Interviewer: The target is a DUF493 domain-containing protein from Succinimonas, perhaps only one domain of it. The starting binder is an antibody Fv, with a VH and a VL.
Target sequence: MIAAAFGEVLNFPCSVKFRFIGENSGELHDNVRKFFTEDLRIVPAEIAPGRISKNGRYLTLNVTVEVSSEDMMNTVYREGARVPLVVHVL
Starting binder, VH then VL: VH: QVQLQQSGAELVRPGTSVKVSCKASGYDFRSIAIQWIKQRPGQGLEWIGVIYPEYGVTDYNANFKGKATLTADKSSSIVYMQLSSLTSDDSAVYFCARPGEKERYGFHYWGQGTTLTVSS VL: DVVMTQTPLSLPVSLGDQASISCSSSQSVVDFDGDTQVHWYLQKPGQSPKLLIYKVSNRASGVPDRFSGSGSGTYFTLKISRVEAEDLGVYFCSQDTRDSVTFGGGTKLEIK

Predicted complex (target, then binder):
Amino acid sequence: MIAAAFGEVLNFPCSVKFRFIGENSGELHDNVRKFFTEDLRIVPAEIAPGRISKNGRYLTLNVTVEVSSEDMMNTVYREGARVPLVVHVL
Amino acid sequence: QVQLQQSGAELVRPGTSVKVSCKASGYDFRSIAIQWIKQRPGQGLEWIGVIYPEYGVTDYNANFKGKATLTADKSSSIVYMQLSSLTSDDSAVYFCARPGEKERYGFHYWGQGTTLTVSS
Amino acid sequence: DVVMTQTPLSLPVSLGDQASISCSSSQSVVDFDGDTQVHWYLQKPGQSPKLLIYKVSNRASGVPDRFSGSGSGTYFTLKISRVEAEDLGVYFCSQDTRDSVTFGGGTKLEIK
């Protein structure tokens, strides 16, 4: 589920907000943070809480980070969805 | 052991507000959402809303927006539900609840319930 | 809003009988994980509800294996293979997806 070609609209580098939707278990924040800092070697400008689902099972984390290329953006969507407890990256 | 201990029964007049508490113990209060459910005789169970205590983020049943407000005190491990502009329709038993740790589906732990009677 | 419709409203039984309670949803109750999020609770008089079955067919910890759940799509069933006195009370089905939390109207299991 890759969004429409962002590179056609964006001038890189640019600041992008990704929405990481994951299971609400207390470890979600650290898992998402480590994905950026350890796997991608990038420090996000912010990881902020967003919505809680009505059943309380899913939390959104809004990650603001400077994206250097379309390839990096696609890597976040693809590899971010494999982060433990993460269900979707939007 | 996980426990949700609710505040005691309330007898209040219409037009006032009331604040019901749910004290959590036996687990990491910050990391698990707390739900609130209303039960009137003959009307079954009705979901009110949810709060995630670590961040204080909430969502509500549309029927309870403007009626119920959920807050959390992380230092005391207490979730509060305030009900405003009380009417006789608000008379019910109110439960807090949360899912289990390994069986994270459905609501495994429930408070004992708080009976609210709104009487002129 | 997802409506959960339970039948019957009242189910008189004799001890030792098999009991069956049905629940249907007005729309899909599949959540992000691809699983159907239908659960069953028992509420005894003066007590809080107790989770019996989660995700259609999984027994919660400590629930006897005489309780079983089944179903697919929008139709779900709770069965008790041999009713015991401790099983009497009101049974609720529920669904809880990311977009909705709703309960069935309840089924009172009682002695004939």
Where do the two meet?

Designer: Mostly at the target's loop from Ile52 to Arg57 and the strands beside it, counting residues straight along each chain. From VH, Trp47, Val50 and Asp59 surround the target's Lys54, with Asp59 forming a salt bridge to it. VH Tyr52 hydrogen-bonds to the target's Asn24 and packs against Asn24 and Ile52, while VH Tyr55 covers Pro49 and Leu59. VH Tyr105 lies on Arg57. From VL, Phe32 sits among Ile21, Tyr58, Val87 and His88, and Asp96 and Arg98 line Asn55 and Lys54. The structures are predicted, and every verdict of better or worse binding comes from scoring those predicted interfaces, not from measurement, so whether any design really binds is unknown.

Interviewer: The first step joins VH Y55A/VH D59L/VL S100Y. Is predicted binding to the target diminished in this variant?

Designer: Yes, greatly diminished, by prediction. The template remains the starting design. VH Tyr55 and Asp59 are in CDR-H2; VL Ser100, in CDR-L3, has only a marginal contact with the target's Lys54. Alanine is too small to replace Tyr55's cover over Pro49 and Leu59, and leucine cannot form Asp59's salt bridge with Lys54. Those losses probably matter, but the variant's placement is uncertain and the three substitutions can't be separated.

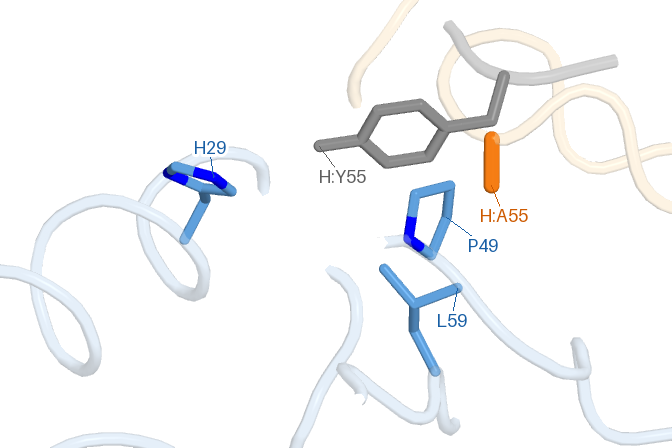
VH Y55A laid onto the earlier design's pose, with the old side chain in gray, the new one in orange and the target's His29, Pro49 and Leu59 in blue. Only one of the repeated predictions is pictured each time, with dashes for its possible hydrogen bonds; the discussion ignores those that don't recur across predictions.

Interviewer: Next is VH A33L, alone in CDR-H1. How would you characterise the predicted binding outcome?

Designer: Severely impaired binding, according to the prediction, so the template stands. VH Ala33 is a small residue resting on the target's Gly56. Leucine is much bulkier, and my inference is that there is no room for it here. The predicted complex is too unsure to show where the leucine would go.

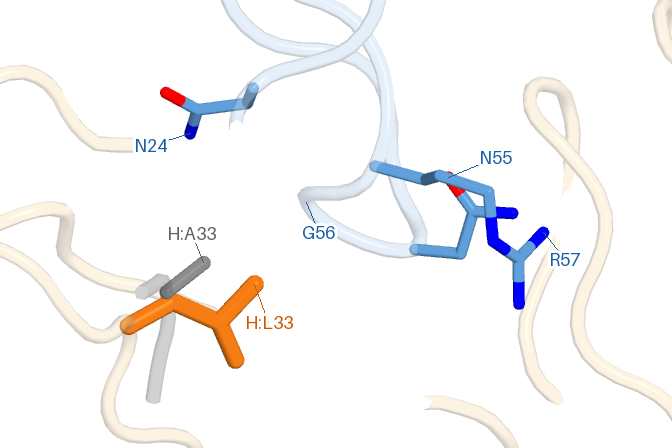
VH A33L, drawn with the target's Asn24, Asn55, Gly56 and Arg57.

Interviewer: Then two CDR-H3 substitutions, VH P99S/VH R104G. Would you tell me whether this variant is predicted to bind more tightly or more loosely than the template?

Designer: More tightly, by prediction, and it becomes the new template. VH Pro99 had no steady contact; Ser99's side chain now hydrogen-bonds to the backbone of the target's Asn55. Position 104 holds its hydrogen bond to Arg57 through its own backbone, with arginine or glycine. VH Gln35 also gains a bond to Lys54's backbone, although VH Tyr60 loses one to Lys54 and VL Phe32 lets go of Ile21. Serine's polar side chain may help, but the pair was tested together, so neither gets sole credit.

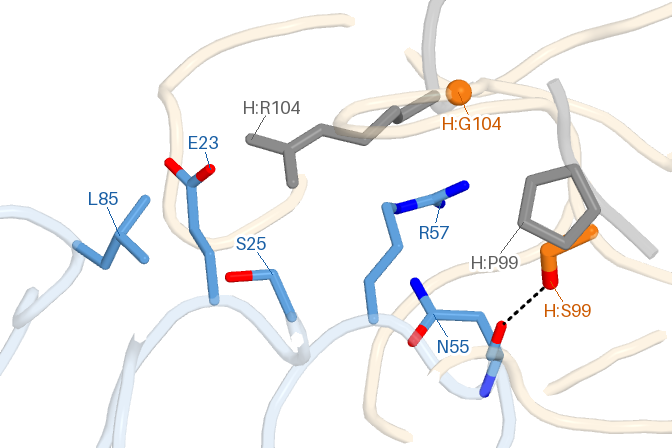
VH P99S and VH R104G, with the target's Glu23, Ser25, Asn55, Arg57 and Leu85.

Interviewer: On to CDR-L3, with VL T97L. After this substitution, is predicted binding going down?

Designer: Yes, it is predicted to go down a long way, and the template is kept. VL Thr97 pairs with the target's Asn55, backbone to backbone. Leucine has a backbone too, so the lost side chain doesn't directly explain the result. Its larger, greasier side chain may disturb the loop, but the contacts can't confirm that, as the variant's pose is unreliable.

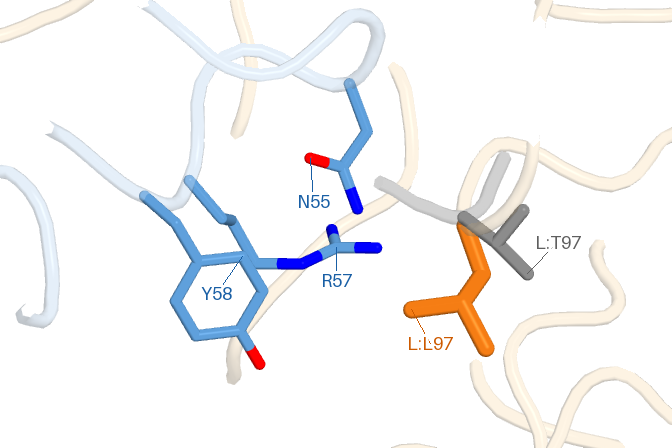
VL T97L laid onto the earlier design's pose, with the target's Asn55, Arg57 and Tyr58.

Interviewer: Now one substitution in each chain, VH Y55R/VL D96Q. Does this raise, lower or preserve predicted binding?

Designer: It lowers it, by a wide margin in the prediction. The template is unchanged. In it, VH Tyr55 still covers the target's Pro49 and Leu59, and VL Asp96 touches Asn55 and has a salt bridge with Arg57. Arginine brings charge to a largely nonpolar patch, and glutamine removes the negative charge facing Arg57. Either could be costly; the pair doesn't say which, and no dependable new contacts emerge.

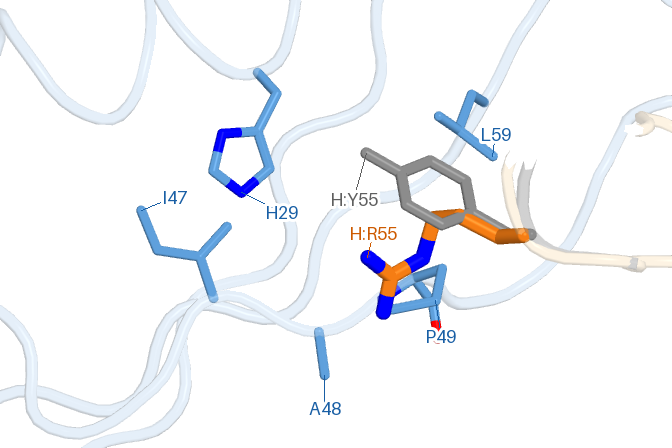
VH Y55R laid onto the earlier design's pose, with the target's His29, Ile47, Ala48, Pro49 and Leu59.

Interviewer: The next step stays in CDR-H2, with VH Y52R/VH Y55F. Would swapping the template for this variant be a predicted improvement?

Designer: No, a large predicted setback, so the template stays. VH Tyr52 had been packing on the target's Asn24, Ile52 and Leu59. Arg52 keeps its hydrogen bond to Asn24 but loses both Ile52 and Leu59, while Phe55 holds on to Pro49 and Leu59 just as Tyr55 did. The likelier problem is a charged side chain at position 52, beside nonpolar residues, though the two changes came together.

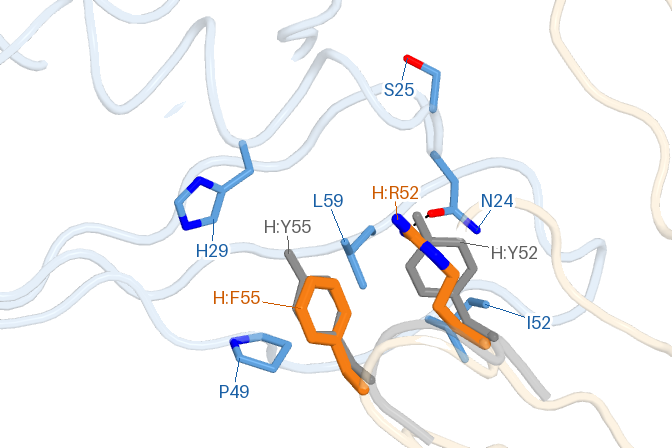
VH Y52R and VH Y55F, with the target's Asn24, Ser25, His29, Pro49, Ile52 and Leu59.

Interviewer: Back to VL position 96, this time D96E alone. Is predicted binding diminished?

Designer: Yes, strongly diminished in the prediction, and the template holds. Glutamate has the same charge as aspartate, so charge alone can't account for this. It is one carbon longer, and I infer that the tight spot beside the target's Asn55 and Arg57 doesn't accept the extra length. The interface isn't predicted clearly enough to show what replaces the old contacts.

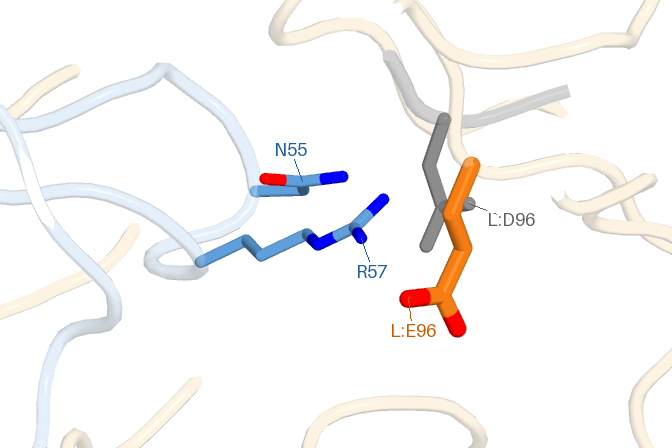
VL D96E, with the target's Asn55 and Arg57.

Interviewer: A triple follows, VH A33G/VH E103D/VL D99I. How would you characterise its predicted binding?

Designer: Badly impaired, as computed; the template doesn't change. VH Ala33 touches the target's Gly56, VH Glu103 in CDR-H3 has no steady contact, and VL Asp99 in CDR-L3 only grazes Lys54. Glycine gives up alanine's small contact, and isoleucine removes a negative charge near a lysine. Neither loss looks large enough to explain the drop, and the uncertain pose leaves the cause open.

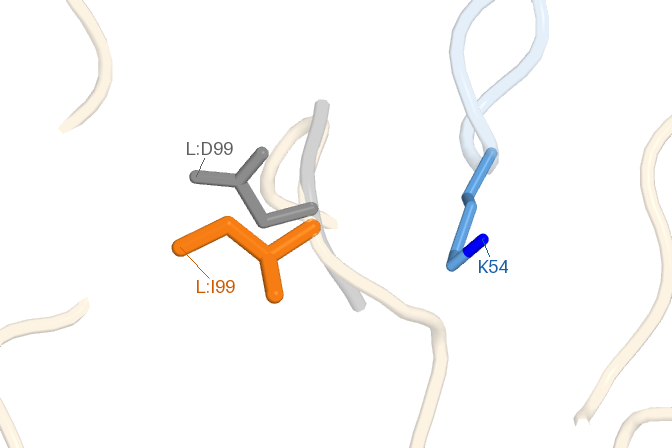
VL D99I laid onto the earlier design's pose, with the target's Lys54.

Interviewer: Two neighbours in CDR-L3 come next, VL R98H/VL D99W. Is the variant predicted to bind more tightly or more loosely than the template?

Designer: Much more loosely, by prediction, so the template is retained. VL Arg98 pairs with the target's Lys54 backbone to backbone, and its side chain lies on Tyr58. Histidine is shorter and may not cover Tyr58 as well, while tryptophan puts a large ring where a small acid stood. The two can't be told apart, and the variant's contacts aren't trustworthy.

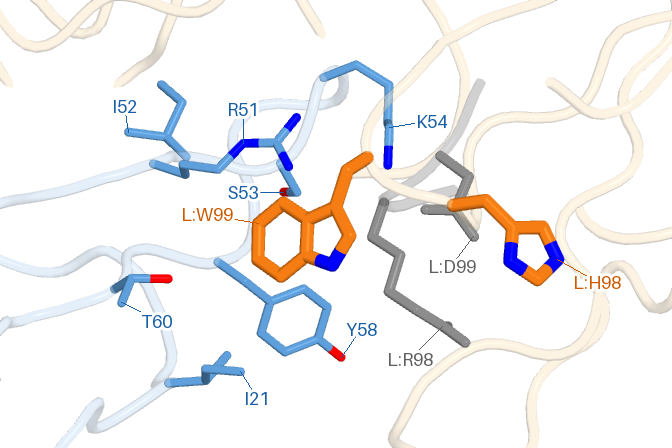
VL R98H and VL D99W, with the target's Ile21, Arg51, Ile52, Ser53, Lys54, Tyr58 and Thr60.

Interviewer: Position 52 of VH again, now Y52L by itself. Does predicted binding go down?

Designer: No, it is predicted to go up, and Leu52 joins the template. Tyr52's hydrogen bond to the target's Asn24 disappears, yet leucine still packs on Asn24, Ile52 and Leu59. A compact nonpolar side chain seems to suit this patch better than a polar ring, even at the price of that bond. As the only substitution, it earns the credit.

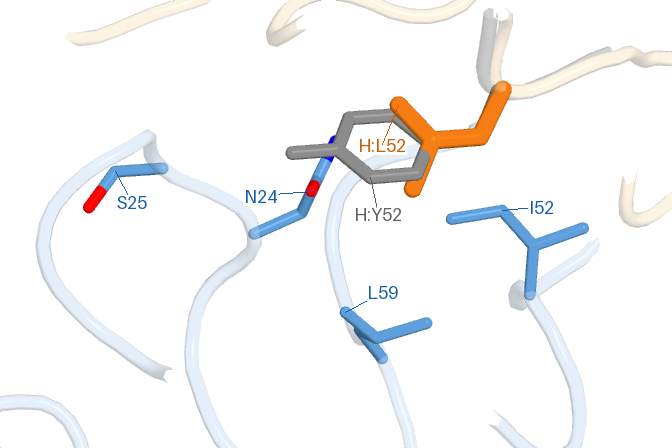
VH Y52L, with the target's Asn24, Ser25, Ile52 and Leu59.

Interviewer: Then VH K102R/VH G104R/VL F32Y, which returns position 104 to its starting arginine. Does this raise, lower or preserve predicted binding?

Designer: It raises it, by prediction, and all three are carried forward. VH Arg102 now packs on the target's Leu85 and hydrogen-bonds to Arg57 through its backbone, where Lys102 had no steady contact. Arg104's backbone also bonds to Arg57. In CDR-L1, VL Tyr32 keeps Tyr58, Val87 and His88 and adds Ile21, though VL Arg98 loses its packing on Tyr58. The new contacts plausibly help, but the gain belongs to the trio.

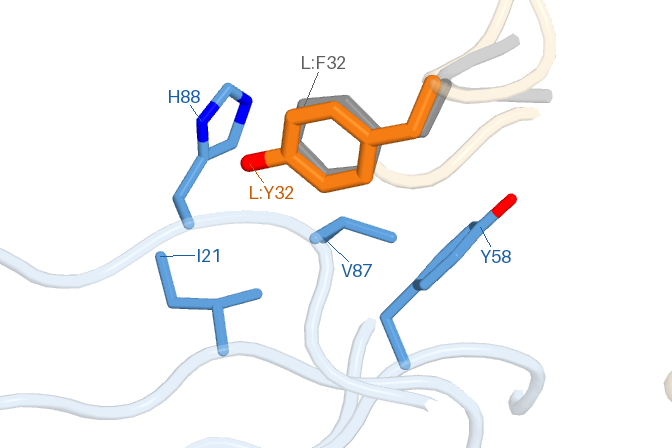
VL F32Y, with the target's Ile21, Tyr58, Val87 and His88.

Interviewer: The next pair is VH Q35N/VH L52M. Would this be a predicted improvement on the template?

Designer: No, a large predicted setback. The template keeps Gln35 and Leu52. Gln35's side chain, in CDR-H1, hydrogen-bonds to the backbones of the target's Lys54 and Asn55; the shorter Asn35 has only a faint contact with Lys54. Met52 still meets Asn24 and Ile52 but no longer Leu59. Asparagine's shorter reach is a likely part of the loss, but the share of each substitution is unknown.

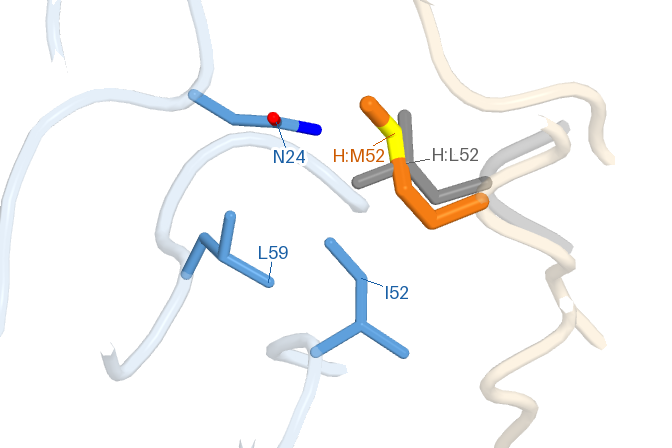
VH L52M, with the target's Asn24, Ile52 and Leu59.

Interviewer: And VH L52I, alone at that position. Is predicted binding diminished?

Designer: Yes, diminished, though the predicted drop is less severe than in the previous step. Leu52 stays in the template. Ile52 keeps the target's Asn24 and Ile52 but loses Leu59. New contacts from VH Ala33 to Gly56 and VH Val57 to Arg51 don't make up for it. The two side chains are equally large and nonpolar, so their difference in shape is the probable reason.

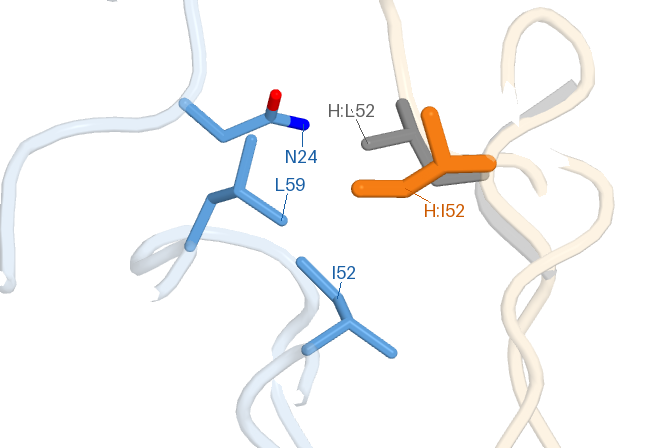
VH L52I, with the target's Asn24, Ile52 and Leu59.

Interviewer: Now VH S31T/VL Y32F/VL R98E. How would you characterise the predicted outcome?

Designer: Impaired binding, by prediction, with the template left as it was. VH Ser31, in CDR-H1, had a backbone hydrogen bond to the target's Asn24, and Thr31 manages only light touches. VL Phe32 loses Ile21, while VL Glu98 keeps its backbone pairing with Lys54. Elsewhere, VH Arg102 comes off Leu85. Some new hydrogen bonds form, so the balance is mixed and no one substitution can be blamed.

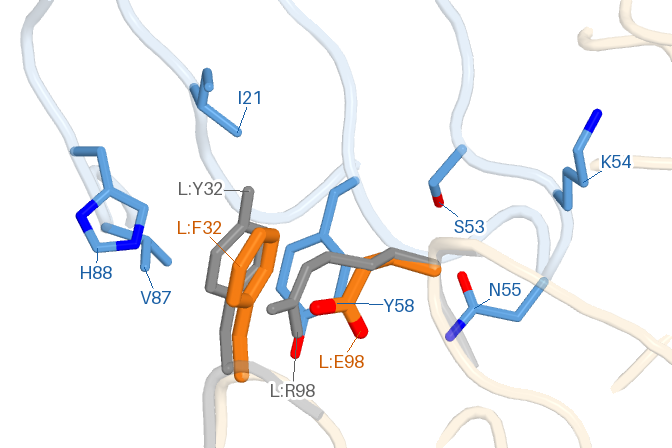
VL Y32F and VL R98E, with the target's Ile21, Ser53, Lys54, Asn55, Tyr58, Val87 and His88.

Interviewer: Another triple, all in VH: S31T/E54L/Y105H. Is it predicted to bind more tightly or more loosely than the template?

Designer: More loosely, by prediction, so the template stays. Thr31 packs on the target's Gly26 but loses the backbone bond to Asn24. Position 54, in CDR-H2, has no steady contact with either residue, and His105 still lies on Arg57, as Tyr105 did. VH Gln35's bond to Lys54 and VH Arg102's packing on Leu85 are also lost. Those losses fit the result, but the contacts don't show which substitution causes them.

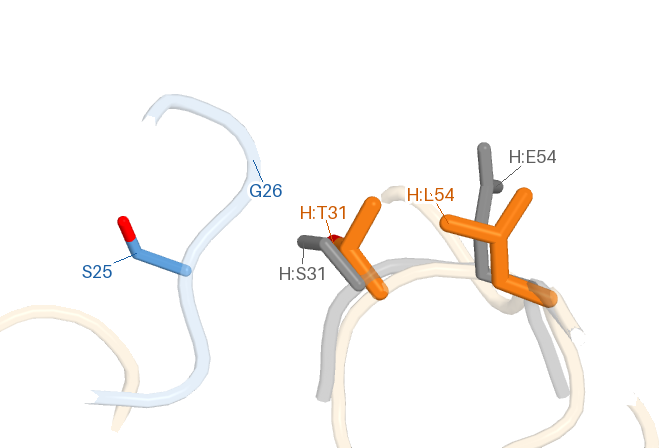
VH S31T and VH E54L, with the target's Ser25 and Gly26.

Interviewer: So which design stands at the end?

Designer: The template from the VH K102R/VH G104R/VL F32Y step. It differs from the start by VH Y52L, P99S and K102R and VL F32Y, and its predicted binding is far better than the starting design's.
Final binder, VH then VL: VH: QVQLQQSGAELVRPGTSVKVSCKASGYDFRSIAIQWIKQRPGQGLEWIGVILPEYGVTDYNANFKGKATLTADKSSSIVYMQLSSLTSDDSAVYFCARSGERERYGFHYWGQGTTLTVSS VL: DVVMTQTPLSLPVSLGDQASISCSSSQSVVDYDGDTQVHWYLQKPGQSPKLLIYKVSNRASGVPDRFSGSGSGTYFTLKISRVEAEDLGVYFCSQDTRDSVTFGGGTKLEIK

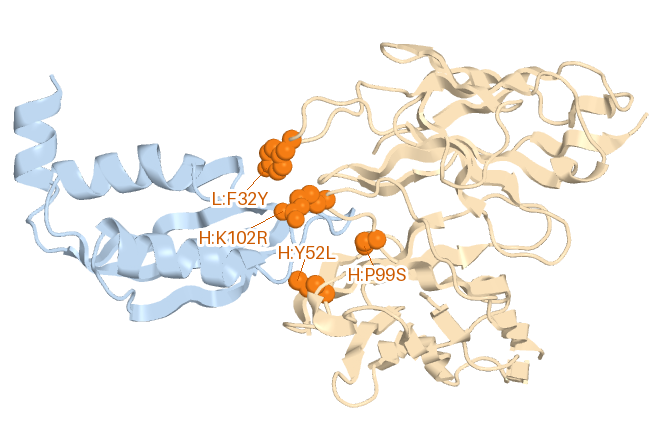
The whole final complex, with the target in pale blue, the binder in pale orange and the side chains that differ from the start as orange spheres.

Interviewer: What does this target want from a binder?

Designer: The predictions favor a close fit around the loop from Ile52 to Arg57. The clearest lesson is VH position 52, which wants leucine against the target's Asn24, Ile52 and Leu59. Tyrosine and isoleucine are each predicted to be worse in direct comparison, and arginine and methionine fail in pairs. All but tyrosine lose Leu59.

Three other positions have single-substitution evidence. VH 33 should stay small beside Gly56, so avoid leucine. VL 96 favors aspartate near Asn55 and Arg57, and even glutamate is too much. VL 97 favors threonine over leucine.

The rest is more tentative. Keep VH Asp59 opposite Lys54, and VH Gln35 for its reach to the loop's backbone. Keep an aromatic residue at VH 55 over Pro49 and Leu59; phenylalanine holds those contacts, while alanine and arginine appear only in failed combinations. At VL 32, tyrosine looks preferable to phenylalanine, and VH Ser99 and Arg102 came in with winning groups, but none of these was tested alone. VH S31T appears in two losing triples, which is a reason for caution and not proof.